The target is isopentenyl-diphosphate delta-isomerase from Eubacteriales.

Target sequence: MEDKLVVVDLLDRKIGEGYKKSVHENRVLHRAFSVFIVHGDKMLLQQRAYSKYHSGGLWANACCSHPRVGEKLSDAVNRRLFEELGISLKTEEIFQFVYYQEYDKVSEFEYDHVFLGEYCGDIKINRNEIEKIQWVDMEQLMNDILSMPNKYCSWFLVAFPMVLKYLLK

Starting nanobody, numbered sequentially rather than by an antibody scheme: EVQLVESGGGLVQPGGSLTLSCAASGFTGILDFAAWYRQAPGKKRELVAYINDYDRAKYMKSVKGRFTISRDNAKNSVYLQMNSLRAEDTAVYYCAAFGAVVQRWYWGQGTLVTVSS

The two are predicted to dock like this:
């Protein structure tokens, strides 16, 4: 069954609903979230499964997804962290941004809510969604992003410096 | 269009000092994040230091205590003060910056620093 996504305006007010495929094919602005997980100087990255709709095999933050219609954003964050990584943790929403990117067959047009959490325990990845994970020194990541940006998802290249800016406070 | 232009490179003896400047032009806002990178001959470009828009900075181990990154938002400029220079600091130094509003990284063309007796 295809999930329905929350269609929003530029103020993140719900104005409708749409199926995931239709929303991505028709450039419809919808609510989304991204979760960044850190421990010390390291950030948790995932490599997306090669079978993913777009950006398969590319690296990004710990978790990206959408709340379902009628689902609280915090509940959606906890649900996807468990489904993708087998973990539960408290997170803090640290900023939002509107993200737009065209890919070969689809687009992403998201009102993206960015969450930050701390975690250092065991992780059990969902192999249907994630190829692998890695804890990466943020210093090393800064180097790798600029020398090899094609390894990373486009939203991660946008979001990471803003998360790093927040972490420096 | 936004351009970053580095200046202040040159030849200096070990133990000497240089100040690098990075001027941003064509930008209508605050750069949320700025960094200095360097690339020695035959090596990969590496991070040196970075600074956010609240003047909070971080330094790589090889330069901590010797280099200071700073910014002047009124001039849209970023600086790197390099003290106690060593031969291994010889490199082309690049300024990089991120603008959150435009969601884009910018790079300068580089300025050469040579540390030699």
């Amino acid at each position: 069954m295809e999930d329905k996504l929350v269609v929003v305006d530029l103020l993140d007010r719900k104005i409708g609903e749409g199926y995931k495929k239709s929303v991505h094919e028709n450039r419809v602005l919808h609510r989304a979230f991204s979760v960044f997980i850190v421990h010390g100087d390291k950030m948790l990255l995932q490599q997306r499964a090669y079978s993913k709709y777009h950006s398969g095999g590319l690296w990004a933050n710990a978790c990206c997804s959408h709340p379902r219609v009628g689902e609280k954003l915090s509940d959606a964050v906890n649900r996807r962290l468990f489904e993708e990584l087998g973990i539960s943790l408290k997170t803090e929403e640290i900023f939002q941004f509107v993200y737009y990117q065209e890919y070969d067959k689809v687009s992403e047009f998201e009102y993206d809510h960015v969450f930050l959490g701390e975690y250092c325990g065991d992780i059990k990845i969902n192999r249907n969604e994630i190829e692998k994970i890695q804890w990466v020194d943020m210093e090393q990541l800064m180097n790798d992003i600029l020398s090899m940006p094609n390894k990373y998802c486009s939203w991660f290249l946008v979001a990471f410096p803003m998360v790093l800016k927040y972490l420096l406070k | 269009e936004v351009q970053l232009v580095e200046s202040g490179g040159g030849l200096v003896q070990p133990g000497g000092s240089l100040t690098l400047s990075c001027a941003a032009s064509g930008f209508t806002g605050i750069l949320d994040f700025a960094a200095w990178y360097r690339q020695a001959p035959g090596k990969k470009r590496e991070l040196v230091a970075y600074i956010n828009d609240y003047d909070r900075a971080k330094y790589m181990k090889s330069v901590k205590g010797r280099f200071t990154i700073s910014r002047d938002n009124a001039k849209n400029s970023v600086y790197l003060q390099m003290n106690s220079l060593r031969a291994e600091d010889t490199a082309v130094y690049y300024c990089a910056a991120f603008g959150a509003v435009v969601q884009r990284w910018y790079w300068g063309q580089g300025t050469l620093v040579t540390v030699s007796s």

All structures and binding changes described here are computed predictions, not measurements.

## Design 1: F98V/A100L

Both mutations fall in the binder's CDR3 loop, where F98 rests against target V158 and P161, and A100 touches target M162. The F98V/A100L variant is predicted to bind far worse, and the model cannot place it reliably. Valine may be too short for this hydrophobic patch, or leucine may crowd it. The starting nanobody remains the parent sequence.

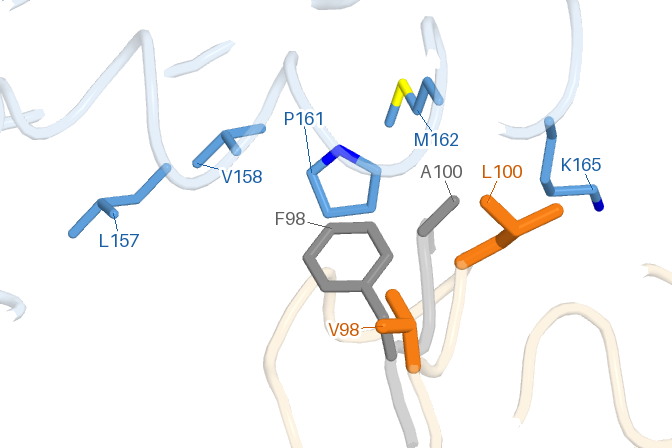
F98V/A100L beside target L157, V158, P161, M162 and K165, with old side chains in gray, new ones in orange and target residues in blue. In every panel, a dashed line is a polar contact in that particular model; a bond that most other predictions lack is treated as absent in the text.

## Design 2: Y54L

Y54L replaces a CDR2 tyrosine that makes no consistent contact with the target. Predicted binding is enhanced. The leucine meets target K169, while binder Y50 and K58 both gain contact with target E139. Lysine has a hydrocarbon stem beneath its charged tip, which may suit a compact, nonpolar neighbor. Y54L joins the parent sequence.

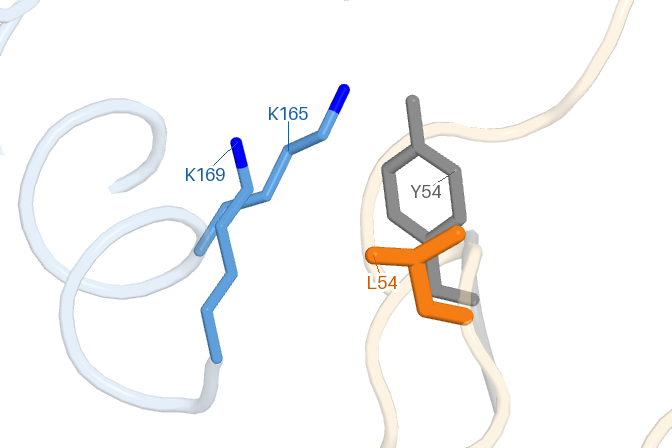
Y54L with target K165 and K169.

## Design 3: D53S

Next door in CDR2, D53 lies against target K165 and forms a salt bridge with it. With D53S, binding is expected to deteriorate sharply. The nanobody docks differently, and the serine only grazes target D137. A neutral serine cannot replace the charge pairing, which probably helps hold the loop in position. The parent sequence keeps D53.

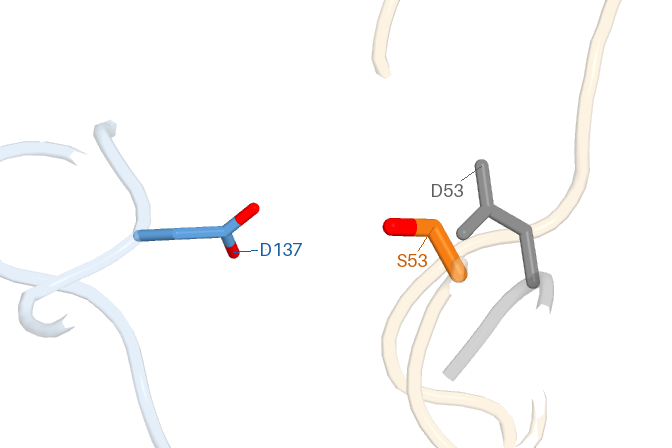
D53S near target D137, with the old binder laid onto the new pose.

## Design 4: F33Q/W105F

In CDR1, F33 nestles against target M142, L164 and K165, while W105 in CDR3 covers target P161. After F33Q/W105F, modelled binding falls far below that of the parent sequence, and no convincing complex emerges. A polar amide in a greasy site and a smaller ring over the proline could each be costly. Neither mutation is kept.

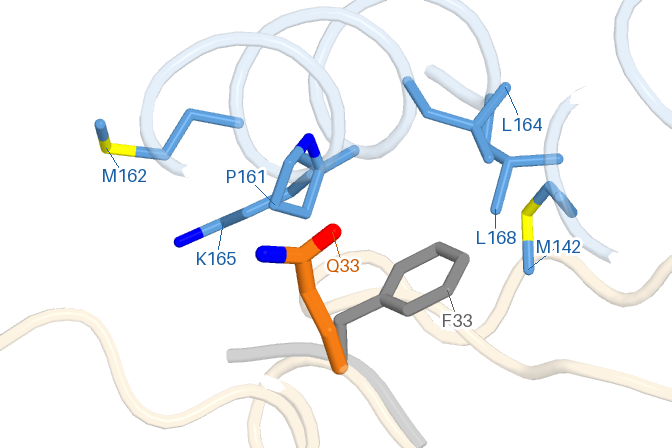
F33Q laid onto the earlier design's pose, among target M142, P161, M162, L164, K165 and L168.

## Design 5: W105D

Here only binder W105, the tryptophan on target P161, changes. The W105D variant is predicted to bind much more weakly, with no dependable docking arrangement. Aromatic faces stack well on proline rings, and aspartate likely gives up that packing while bringing a charge to a nonpolar surface. W105 stays.

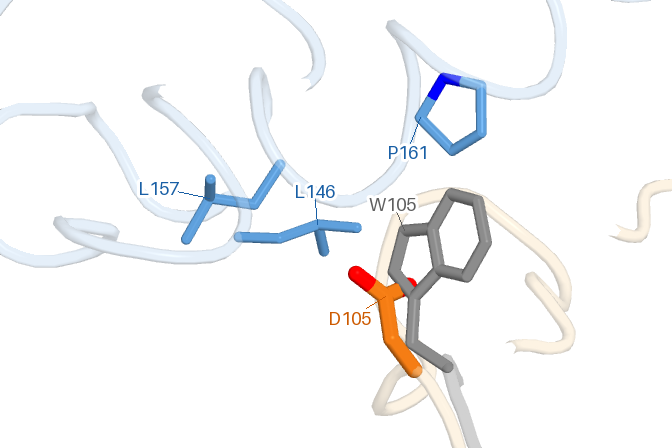
W105D laid onto the earlier design's pose, with target L146, L157 and P161.

## Design 6: N52Q/F98Y

N52 in CDR2 hydrogen-bonds to the backbone of target K165 and touches both K165 and L168. In the current parent sequence, F98 sits on target P161 and M162. N52Q/F98Y severely impairs predicted binding, leaving the model unsure where the nanobody belongs. Both swaps look conservative, but an extra methylene could misalign the hydrogen bond, and an added hydroxyl could be hard to bury. The pair is dropped.

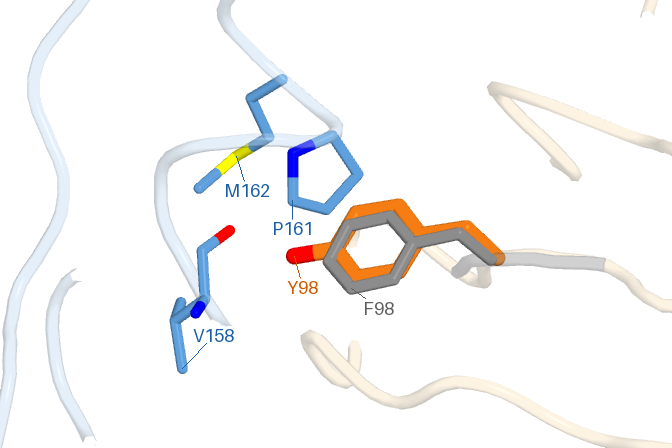
F98Y laid onto the earlier design's pose, with target V158, P161 and M162.

## Design 7: Y50F/F98L

Y50 in CDR2 hydrogen-bonds to target E139 and leans on E139 and L168, while binder F98 covers target P161 and M162. For Y50F/F98L, computed binding deteriorates greatly. The nanobody adopts another pose, with F50 against target G40 and D41, and L98 against target K42 and W135. Losing the hydroxyl, the CDR3 ring or both may unseat it, and the new contacts apparently do not compensate. The parent sequence is unchanged.

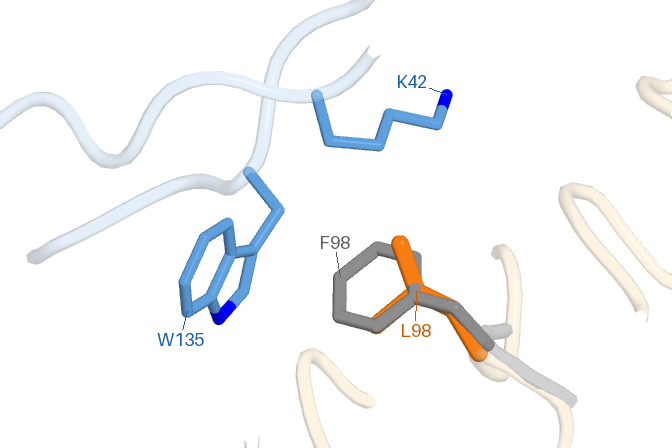
F98L with target K42 and W135, the old binder laid onto the new pose.

## Design 8: I51W

I51 in CDR2 only brushes target L168. According to the model, binding drops steeply after I51W. The pose changes, and the tryptophan finds no lasting partner on the target. So faint a lost contact hardly explains the result. This position usually points into a nanobody's core, so the bulky ring may distort CDR2. I51 is retained.

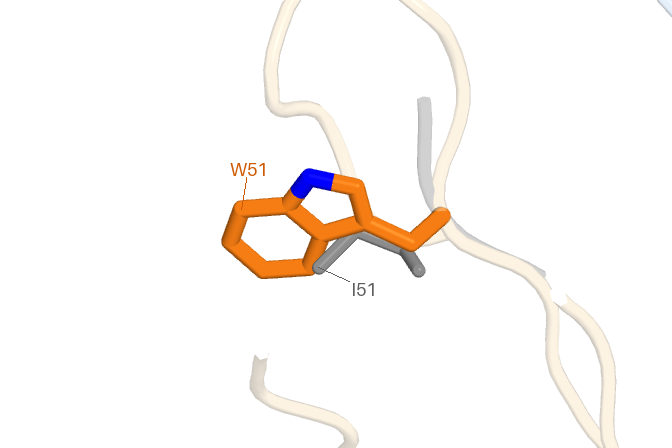
I51W, with the old binder laid onto the new pose and no target residue close enough to draw.

## Design 9: G99L

G99 in CDR3 has no stable contact with the target. The G99L variant is predicted to bind better. The leucine makes no stable contact either, although binder W105 now reaches target M142. Any benefit is probably indirect: replacing a flexible glycine may steady the loop in a useful shape. G99L is carried forward alongside Y54L.

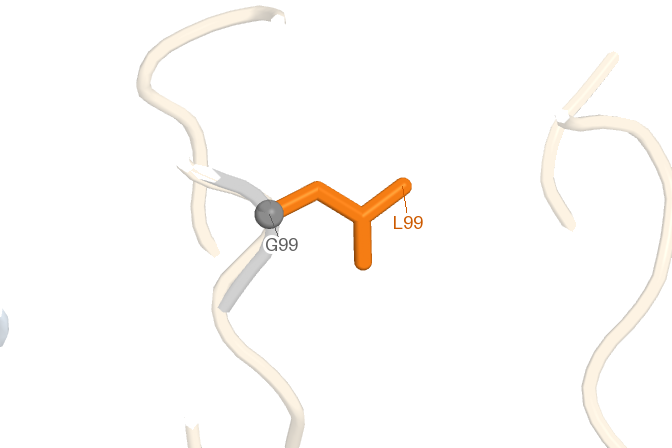
G99L, with no target residue close enough to draw.

## Design 10: F33I/Q103L

Binder F33 contacts target M142, L164 and K165. Q103 in CDR3 hydrogen-bonds to the backbone of target V98 and touches target V158. The predicted effect of F33I/Q103L is weaker binding, so neither mutation is kept.

I33 trades target M142 for P161, and L103 touches target F97 and V158 but loses the hydrogen bond. Binder Y50 picks up target M142, while binder N52 and D53 no longer pack against target K165. The missing bond or the branched shape of isoleucine could be responsible.

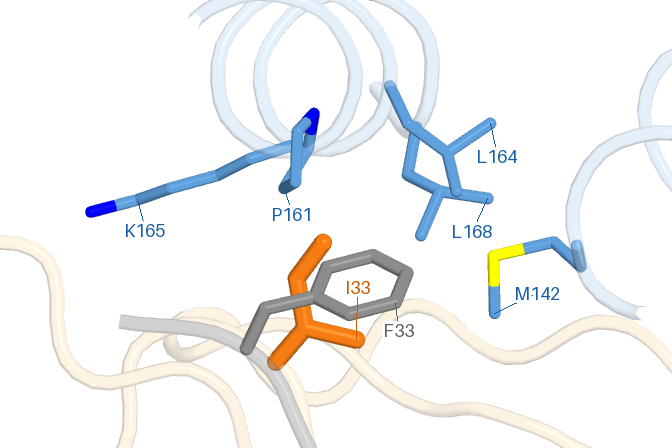
F33I among target M142, P161, L164, K165 and L168.

## Design 11: F33E

This time binder F33, still against target M142, L164 and K165, is mutated alone. With F33E, expected binding deteriorates drastically, and the model finds no trustworthy pose. Glutamate might seem a natural partner for the lysine, but burying a charge beside methionine and leucine probably costs more than that pairing could repay. The mutation is discarded.

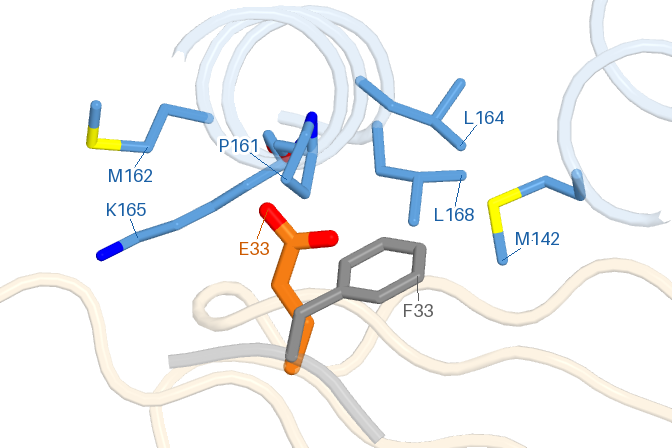
F33E laid onto the earlier design's pose, among target M142, P161, M162, L164, K165 and L168.

## Design 12: R56Q/Q103L

R56 in CDR2 lies along target L168 and K169 and hydrogen-bonds to the K169 backbone. Binder Q103 bonds to the backbone of target V98 and touches target V158. After R56Q/Q103L, predicted binding moves far downward, with no well-defined complex. Disturbing backbone hydrogen bonds from two loops at once may be too much, though the separate effects are unknown. The parent sequence stands.

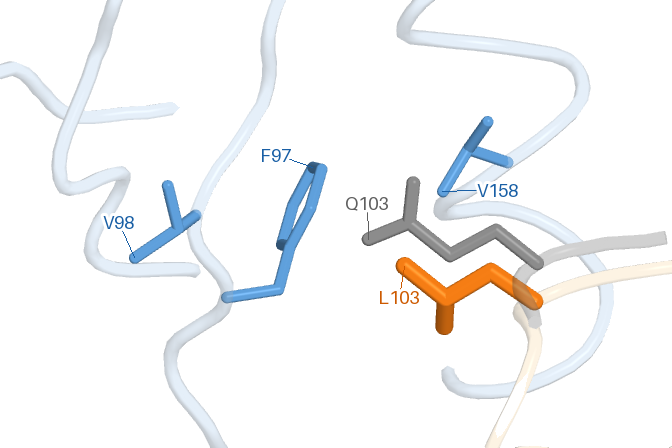
Q103L with target F97, V98 and V158.

## Design 13: F33L/D55G

This design changes binder F33, the ring against target M142, L164 and K165, together with D55, a CDR2 residue with no regular target contact. The F33L/D55G variant is predicted to bind better and becomes the parent sequence.

L33 keeps the ring's partners and adds target P161. Binder D32 gains target M162, binder Y50 exchanges target E139 and L164 for M142, and binder R56 lets go of target K169. Leucine may fit the hydrophobic site more neatly, or glycine may relax the CDR2 turn. Neither mutation appears alone, so neither can claim the gain.

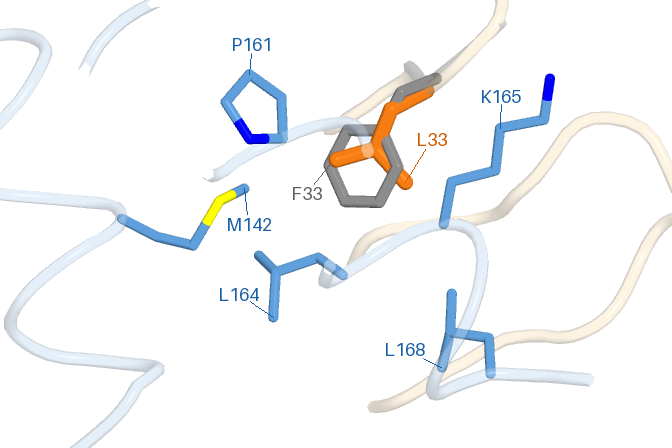
F33L among target M142, P161, L164, K165 and L168.

## Design 14: Q103M/W105D

In CDR3, Q103 holds the backbone of target V98 and touches target V158, while W105 now spans target M142, I145 and P161. Q103M/W105D heavily impairs modelled binding and is not kept.

The pose shifts. M103 meets target F97 and V158 without the hydrogen bond, and D105 scarcely reaches target P161. In CDR1, D32 loses target M162, and L33 loses target M142 and P161. Given its effect alone in design 5, W105D is the likely main cause.

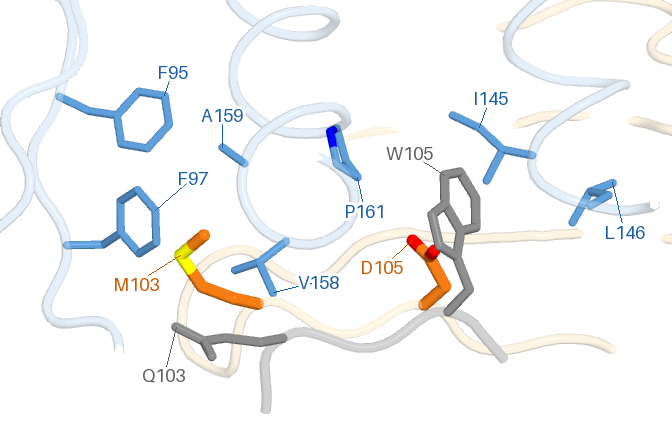
Q103M/W105D with target F95, F97, I145, L146, V158, A159 and P161.

## Design 15: Q103M/W105V

The same binder residues change: Q103, at target V98 and V158, and W105, across target M142, I145 and P161. For Q103M/W105V, binding is predicted to deteriorate, and the parent sequence stays as it is.

M103 spreads over target F95, F97, V158 and M162 but lacks the hydrogen bond, and V105 retains only target P161. Binder L33 loses target M142 and K165, while binder D32, R56 and K58 adjust their contacts. The loss is milder than in design 14, suggesting that position 105 tolerates a small hydrophobic side chain better than a charged one.

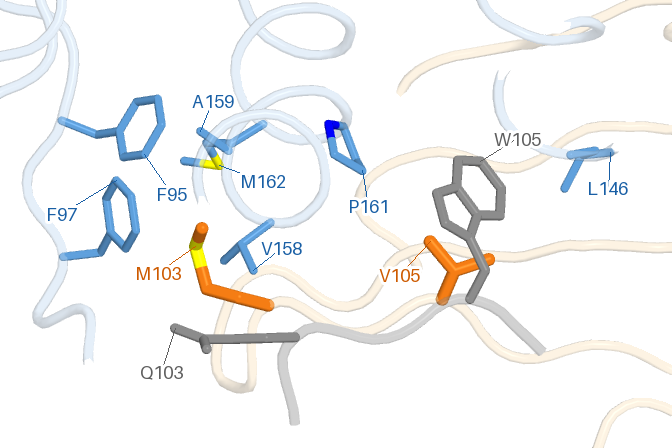
Q103M/W105V with target F95, F97, L146, V158, A159, P161 and M162.

## The resulting nanobody

The best overall is design 13, which carries F33L/Y54L/D55G/G99L. It is predicted to bind far better than the starting nanobody, with a confidently modelled interface.

Final sequence: EVQLVESGGGLVQPGGSLTLSCAASGFTGILDLAAWYRQAPGKKRELVAYINDLGRAKYMKSVKGRFTISRDNAKNSVYLQMNSLRAEDTAVYYCAAFLAVVQRWYWGQGTLVTVSS

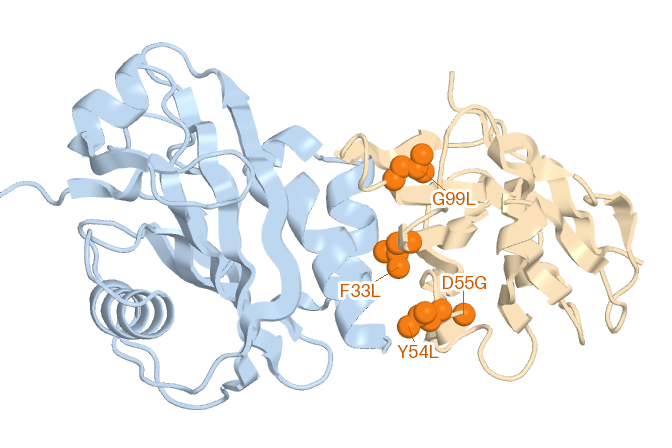
The whole final complex, with the target in pale blue, the binder in pale orange and side chains that differ from the start as orange spheres.

## What this target wants

The predictions favor a hydrophobic center laid across the target's helices, around M142, L146, V158, P161, M162 and L164. Binder positions 33, 98 and 105 carry much of it. Leucine or phenylalanine suits 33, and tryptophan is the best residue tried at 105. Phenylalanine is the safest choice at 98, although its replacements always come with a second mutation. Framework residues Y37, L47 and W107 extend this surface, but are never varied.

Around that center, the model favors precisely placed polar groups. Binder D32 and D53 pair with target K165, and binder K58 pairs with target D41. Binder N52 and Q103 hydrogen-bond to the target backbone, while binder Y50 and R56 lie against target L168. Predicted gains also come from positions that start without steady contacts, with leucine favored at both 54 and 99.

The predictions argue against acidic residues at binder positions 33 and 105, losing the charge at 53, and a bulky ring at 51. Extra contacts alone are a poor guide: the favored designs keep the hydrophobic center, the salt bridges and the overall pose intact together.